# Changing a nanobody against a MecI family regulator

The target is a MecI family transcriptional regulator from Actinomycetota.

Target sequence: MAKRNKQLQGLLGPLETDVMEMVWRLGDATVRDVHEELRNRRDLAYTTIMTTMARLASKGLLERDTSGLAHRYRPTVSREVYAKSTVTSVVDWLVQSFPEPAMSYFVEKIDDSGDPDVLSALRASIDAQRSDEDD

Starting nanobody (VHH), numbered sequentially along the chain: QVQLVETGGGLVQPGGSLKLSCAASGSIRSFLHVGWYRQAPGKQRELVATMFSAGGIVSEDSVKGRFTISRDNAKNTVYLQMNSLKPEDTAVYYCNALRLVGSEREYWGQGTQVTVSS

The two are predicted to dock like this:
Amino acid sequence: MAKRNKQLQGLLGPLETDVMEMVWRLGDATVRDVHEELRNRRDLAYTTIMTTMARLASKGLLERDTSGLAHRYRPTVSREVYAKSTVTSVVDWLVQSFPEPAMSYFVEKIDDSGDPDVLSALRASIDAQRSDEDD
Amino acid sequence: QVQLVETGGGLVQPGGSLKLSCAASGSIRSFLHVGWYRQAPGKQRELVATMFSAGGIVSEDSVKGRFTISRDNAKNTVYLQMNSLKPEDTAVYYCNALRLVGSEREYWGQGTQVTVSS
Repeated sequence: MAKRNKQLQGLLGPLETDVMEMVWRLGDATVRDVHEELRNRRDLAYTTIMTTMARLASKGLLERDTSGLAHRYRPTVSREVYAKSTVTSVVDWLVQSFPEPAMSYFVEKIDDSGDPDVLSALRASIDAQRSDEDD
Repeated sequence: QVQLVETGGGLVQPGGSLKLSCAASGSIRSFLHVGWYRQAPGKQRELVATMFSAGGIVSEDSVKGRFTISRDNAKNTVYLQMNSLKPEDTAVYYCNALRLVGSEREYWGQGTQVTVSS
């Protein structure tokens, strides 16, 4: 039957997100550490956590250290850097993929603030960027 | 569909330098990170260095101090400056980019060979 497409969930999937949050909190974690932390909220097999952590490492979000008896994982970047990178990369994608709707939405949100100086500054910045892209 | 094209590989003596380039056909700012992996014969592909869109840089311990990742957003290009090359650095180097949205999320270049030998 039809395969499910994980792309419909957007950023990270719910389990990947939970695992990343746990490893950021712990700083350095084994599969067992993460499995124990998630057991109260999710009834997941150890192998499911292991596979998820290995996949996050292949995506460049975790580093795996195999020097000890158990593989240890740590985040490649801080949660703050990841969050900022998520926002900047997603916004850049929206502006590139849907420039007019994205710009209209941003102008509308700034207009809702009611500050005409902010609106003027934003419009000037947008107009300068659009002129560069039209080249 | 974004494409990644690597250039700059080649043969070099130990202690030498090379600079790899990864040119993207679209904006690199739309990726969570863009960077470099390598695969030596008989080994698994491993991360070398990657740069997150907000500026975080990640490098494998064995290349820290020798390899420097950088980018030029206007040219949609990511670079890997490789100094003090060792025979152990011999591998196919792949450009890789991860995007969190869109229908296609993981992109790989075709790879470029780096060979370090006497």

All structures and binding effects described here are computed rather than measured.

## H33Y and F52S

The H33Y, F52S variant is predicted to bind far less strongly than the starting design, our initial template. In the template, binder His33 hydrogen bonds to the backbone of target Lys59, and binder Phe52 rests against target Leu61, Val77 and Ser85. The variant cannot be placed reliably. Serine probably leaves that largely hydrophobic patch uncovered, though the bulkier tyrosine may share the blame.

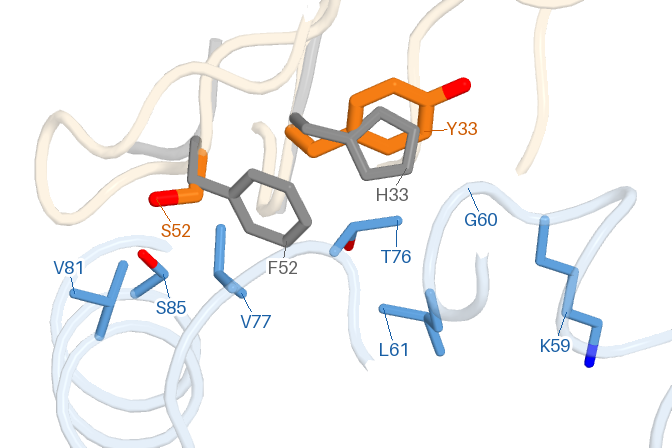
F52S and H33Y laid onto the template's pose, with old side chains gray, new ones orange and target residues, including Lys59, Leu61 and Val77, blue. Throughout, dashed lines are the polar contacts of just the one model drawn; a bond that most other predictions lack is treated as absent in the text.

## A54D, G102L and R105H

The binder bearing A54D, G102L and R105H falls far short of the template in predicted binding. Binder Ala54 normally sits against target Lys84 and Ser85, while binder Arg105 hydrogen bonds to the backbone of target Gly10. No dependable pose emerges for the variant. Aspartate may be awkward in alanine's close quarters, or leucine may restrict the CDR3 loop where glycine allows flexibility.

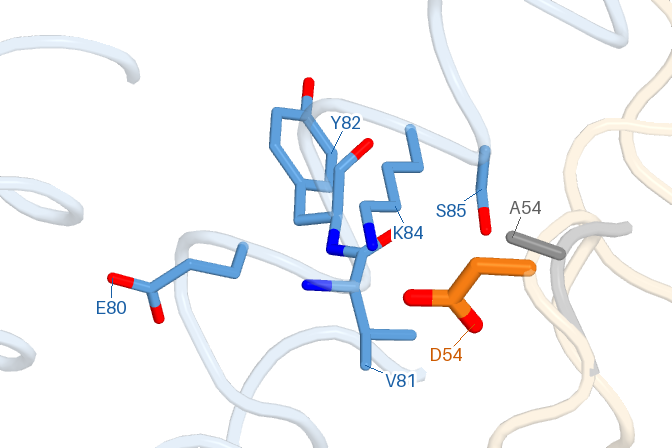
A54D laid onto the template's pose near target Glu80, Lys84 and Ser85.

## V101P and R105Y

Predicted affinity after V101P and R105Y stands below that of the template. Proline keeps valine's contacts with target Val90 and Trp93, but tyrosine trades arginine's bond to target Gly10 for contact with Gln9. Hydrogen bonds from binder Tyr37 to target Ser58 and binder Ser53 to target Thr88 also vanish, suggesting a disturbance that spreads beyond CDR3.

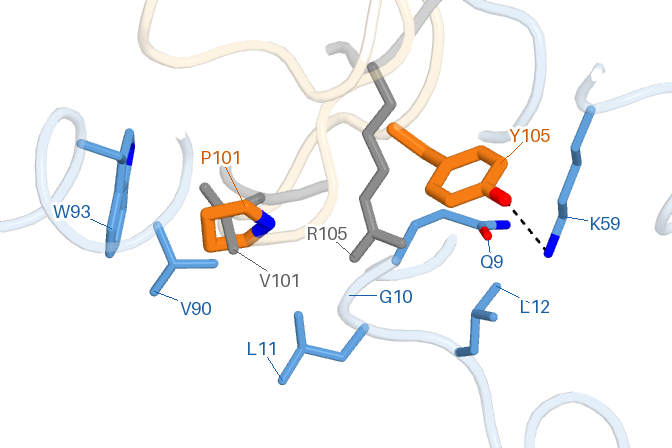
V101P and R105Y with target Gln9, Gly10, Val90 and Trp93.

## R29H and S30L

For the R29H, S30L variant, the computed strength of binding shrinks sharply. In the template's CDR1, Arg29 forms a salt bridge with target Asp92, and Ser30 lies against target Trp93. The variant's placement is uncertain. Histidine, shorter and mostly neutral, is probably a poor substitute in that bridge, and leucine may crowd the target helix.

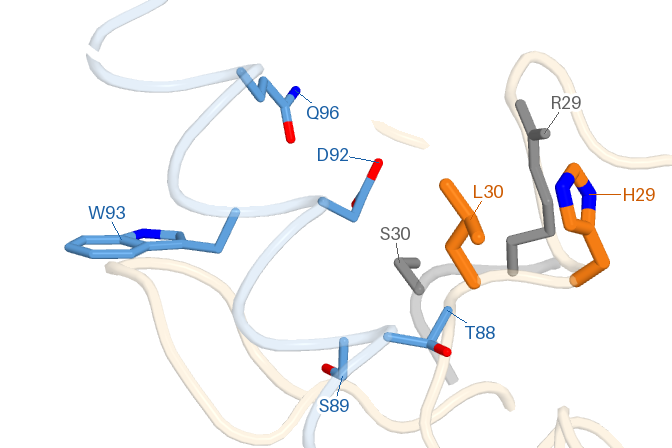
R29H and S30L beside target Asp92, Trp93 and Gln96.

## F31Y, A54M and R105K

I'd call F31Y, A54M and R105K a losing combination for predicted binding. Binder position 31 only grazes target Ser89 with either ring. Methionine keeps alanine's contacts and adds target Thr88, while binder Leu100 gains target Val90. Lysine, however, loses arginine's hydrogen bond to target Gly10 despite keeping its charge, a loss that may outweigh the added packing.

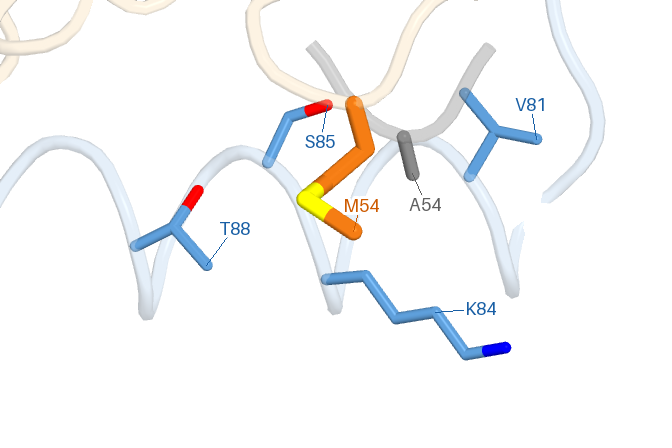
A54M with target Lys84, Ser85 and Thr88.

## S30I and L98P

The S30I, L98P variant's predicted affinity decreases steeply. The template sets Ser30 against target Trp93 and Leu98 against target Lys59, but the variant has no trustworthy pose to compare. Branched isoleucine may be too large for serine's place, and proline, which lacks a backbone NH, could distort the base of CDR3.

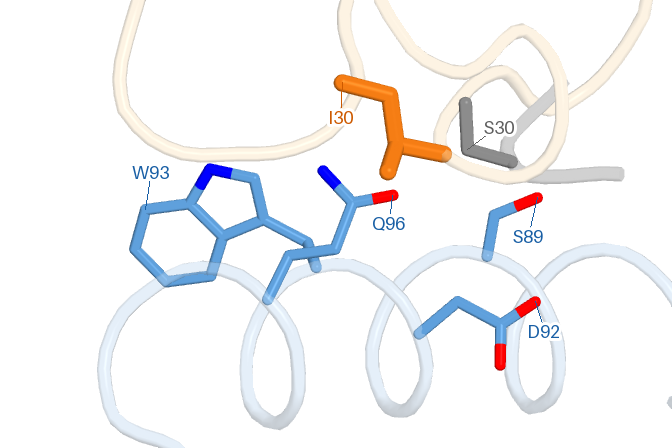
S30I near target Ser89, Asp92 and Trp93.

## S53L and S103G

The S53L, S103G variant is expected to bind less strongly than the template. Binder Ser53 hydrogen bonds to target Thr88 and the backbone of Ser85. Leucine touches both, plus target Ser89, but its side chain can make neither bond, which plausibly explains the drop. Glycine gives up only a faint contact with target Gln7, although it may also loosen the loop.

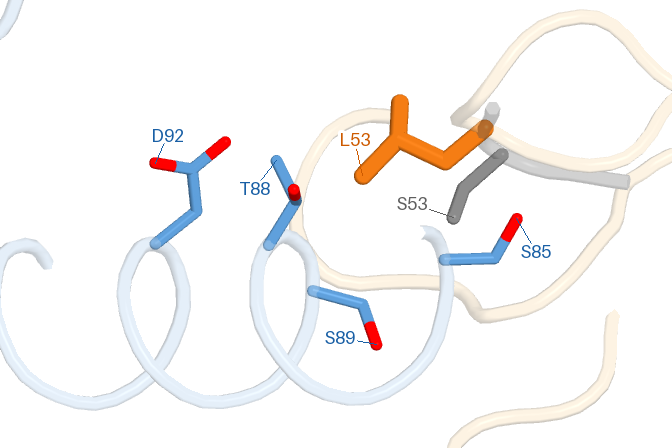
S53L against target Ser85, Thr88 and Ser89.

## S53H and G56D

The binder bearing S53H and G56D outperforms the template in predicted binding, and both changes carry forward. Histidine keeps a hydrogen bond to target Thr88, adds one to Asp92 and lies along that helix, apparently combining leucine's reach with serine's polarity. Aspartate firms up glycine's glancing contact with target Val81.

In the binder's framework, Tyr37 gains a hydrogen bond to the backbone of target Gly60, and Gln44 gains one to target Arg64. Binder Arg99 loses contact with target Trp93.

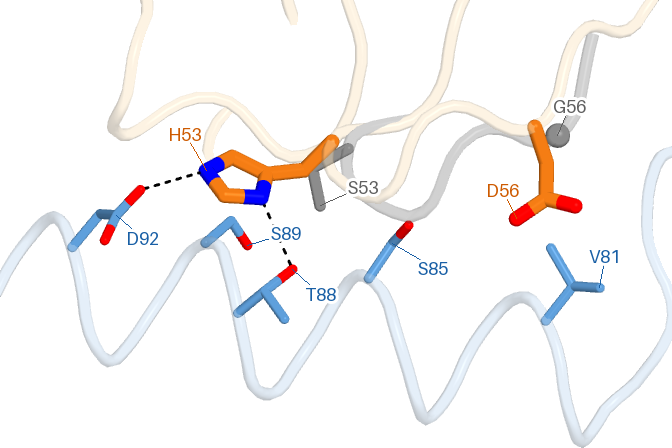
S53H and G56D with target Val81, Thr88 and Asp92.

## H33N and V58N

Modelled affinity after H33N and V58N stands above that of the template, so this variant takes its place. Binder Asn33 preserves histidine's bond to the backbone of target Lys59. Binder Asn58 keeps valine's contact with target Thr76 and adds a hydrogen bond to target Glu63, which valine's side chain cannot offer. That bond is a likely contributor, though neither change is tested alone.

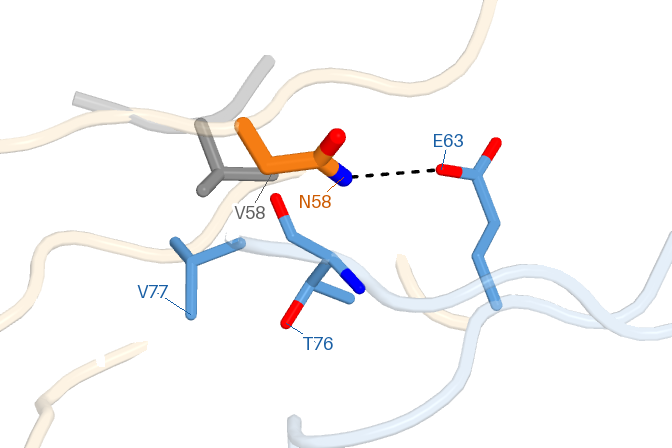
V58N beside target Glu63, Thr76 and Val77.

## L32H, V101W and R105F

With L32H, V101W and R105F, the predicted strength of binding shrinks greatly. Histidine retains leucine's contacts with target Tyr82 and Ser85 and even adds a hydrogen bond to Thr86. But tryptophan abandons valine's seat on target Val90 and Trp93, phenylalanine finds no lasting partner, and binder Arg99 also leaves Trp93. CDR3's weakened hold on this hydrophobic patch seems the likeliest cost.

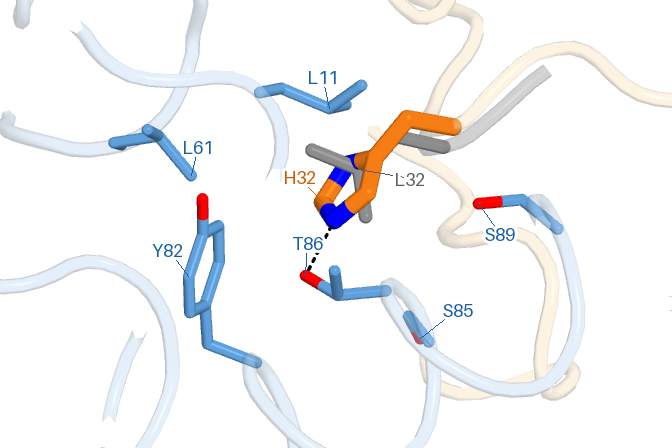
L32H among target Leu11, Tyr82, Ser85 and Thr86.

## H53L, A54S and L100N

I'd call H53L, A54S and L100N a heavy loss for predicted binding. The variant cannot be positioned with confidence, so the clues come from the template. Leucine cannot reproduce the hydrogen bonds from binder His53 to target Thr88 and Asp92. Asparagine puts a polar amide where binder Leu100 meets target Leu11 and Thr86, probably spoiling a hydrophobic contact.

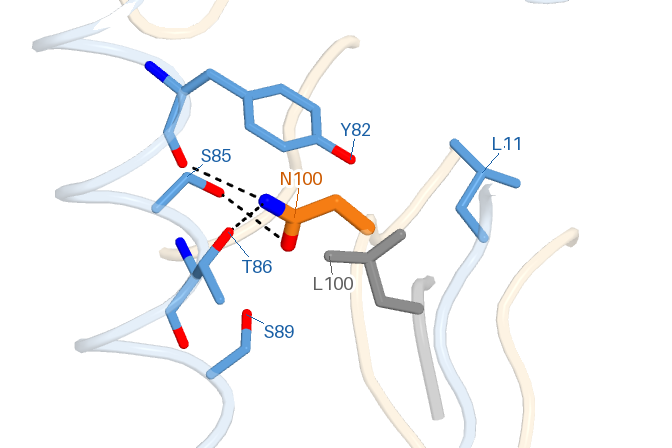
L100N near target Leu11 and Thr86.

## F52D and D56S

The F52D, D56S variant's computed affinity decreases dramatically. In the template, Phe52 covers target Leu61 and Val77, and Asp56 touches target Val81. No convincing pose remains after the changes. A carboxylate is costly to bury against hydrophobic side chains, and as with F52S, losing the ring is a plausible cause.

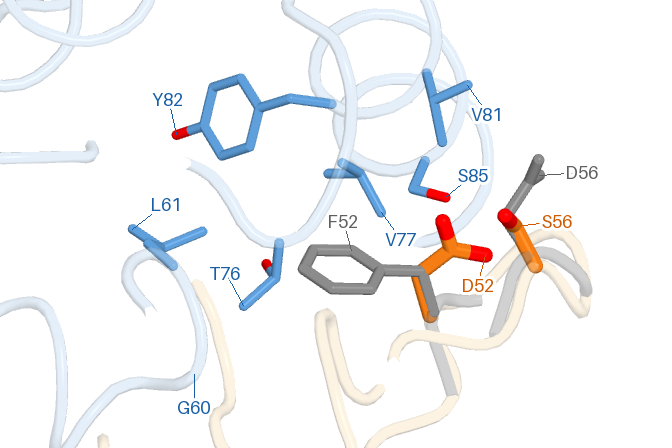
F52D and D56S laid onto the template's pose near target Leu61, Val77 and Val81.

## H53S and N58V

The H53S, N58V variant, which restores two starting residues, is predicted to bind far less strongly than the template. Serine still hydrogen bonds to target Thr88 but misses Asp92, while valine keeps target Thr76 and loses the bond to Glu63. Framework hydrogen bonds to target Ala57 and Arg64 go too. A regained salt bridge from binder Arg29 to target Asp92 apparently cannot compensate.

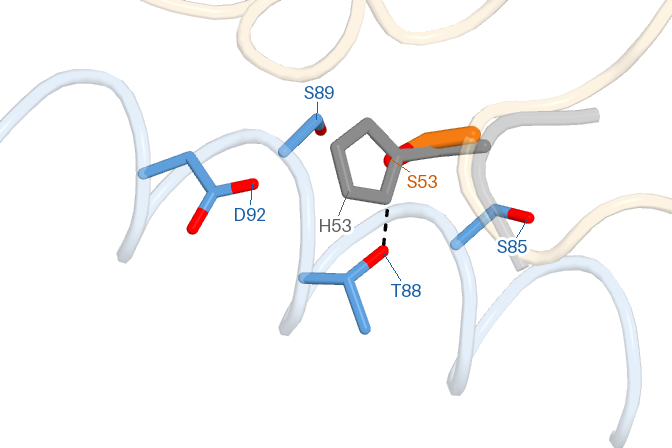
H53S with target Ser85, Thr88 and Asp92.

## D56P and G102E

The binder bearing D56P and G102E is predicted to underperform the template by a wide margin. Proline still touches target Val81, and glutamate meets target Trp93 more fully than glycine does. Meanwhile, binder Ser30 loses target Asp92 and binder Arg99 loses target Trp93. These modest shifts do not readily explain so large a drop.

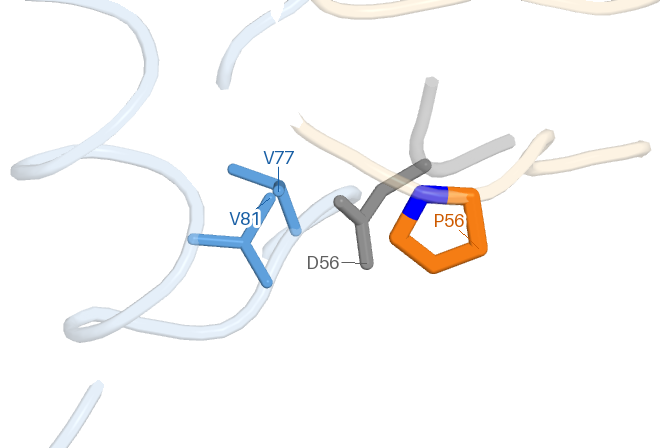
D56P beside target Val77 and Val81.

## R29S and N33H

Predicted affinity after R29S and N33H stands far below that of the template. Serine swaps arginine's contact with target Asp92 for a hydrogen bond to Gln96, removing a positive charge beside an acidic residue. Histidine keeps the bond to target Lys59, but binder Leu32 slips off target Tyr82. Both the lost charge and histidine's extra bulk could contribute.

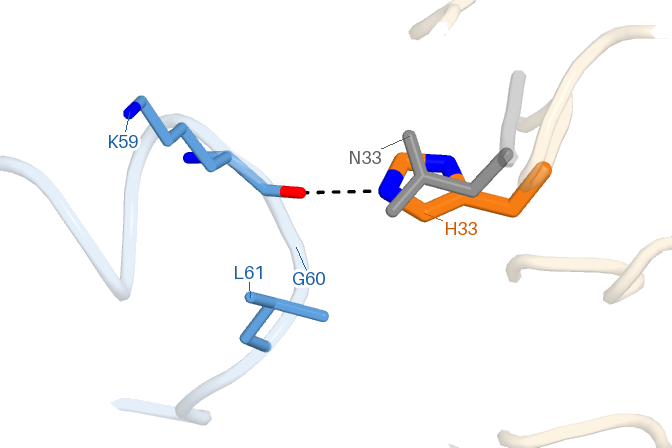
N33H next to target Lys59, Gly60 and Leu61.

## S30G, N33H and D56E

For the S30G, N33H, D56E variant, the expected strength of binding shrinks. Glycine only skims target Asp92 and Trp93, where serine sits snugly, and binder Tyr37 loses its packing against target Ser58. Histidine and glutamate preserve the contacts with target Lys59 and Val81, respectively, so the looser packing is the most visible candidate for the decline.

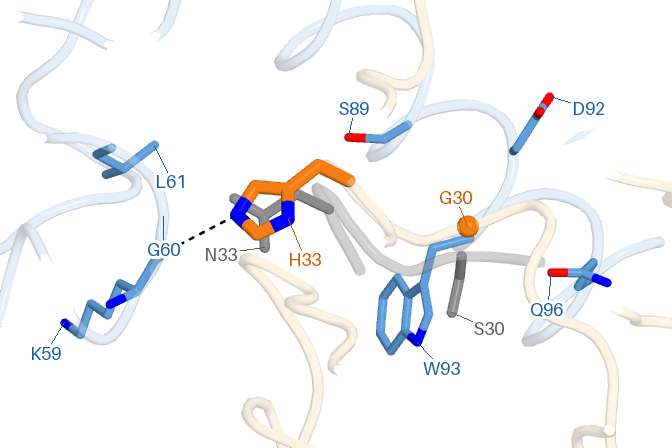
S30G and N33H with target Lys59, Asp92 and Trp93.

## N58H, G102P and E106N

I'd call N58H, G102P and E106N a winning combination for predicted binding, and all three are kept. Histidine retains asparagine's bond to target Glu63, leans against that residue and adds a bond to the backbone of target Thr76. Proline settles onto target Trp93, which glycine hardly reaches, and may stiffen CDR3. Binder Asn106 turns a faint contact into a hydrogen bond with the backbone of target Ser58.

Binder Arg29 also regains its salt bridge with target Asp92. No single change can claim the credit.

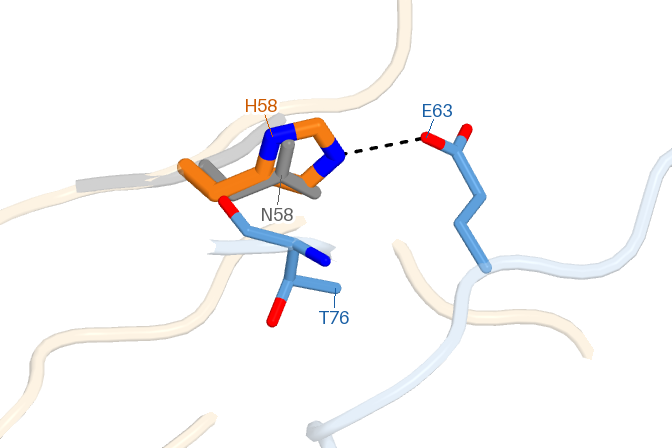
N58H with target Glu63 and Thr76.

## The design with H33N, S53H, G56D, V58H, G102P and E106N

This last template is the best design overall, with a confidently modelled interface and far stronger predicted binding than the start.

Final sequence: QVQLVETGGGLVQPGGSLKLSCAASGSIRSFLNVGWYRQAPGKQRELVATMFHAGDIHSEDSVKGRFTISRDNAKNTVYLQMNSLKPEDTAVYYCNALRLVPSERNYWGQGTQVTVSS

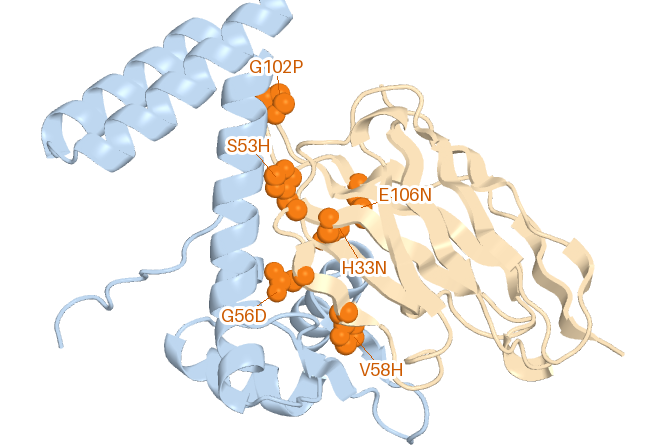
The whole final complex, with the target pale blue, the binder pale orange and side chains that differ from the start as orange spheres.

## What this target wants from a binder

Every variant combines changes, so preferences at single positions are inferences. The predictions favor hydrophobic cover in three places: binder Phe52 on target Leu61 and Val77, binder Leu100 on target Leu11, and compact binder residues, Val101 and Pro102, around target Trp93.

Around these patches, they favor polar partners for the target's acidic residues. Binder Arg29 and His53 engage target Asp92, while histidine or asparagine at binder position 58 reaches target Glu63. Binder Asn33, Tyr37 and Asn106 hydrogen bond to the target backbone from Ala57 to Gly60, and framework Gln44 and Glu46 hold target Arg64. Small residues, serine and alanine, appear to suit binder positions 30 and 54 against the target helix.

The predictions argue against polar replacements for binder Phe52 or Leu100, purely hydrophobic side chains at 53 or 58, extra bulk at 30, 54 or 101, and removing the charge at 29. Proline needs care: it accompanies a predicted gain at binder position 102, but losses at 56, 98 and 101.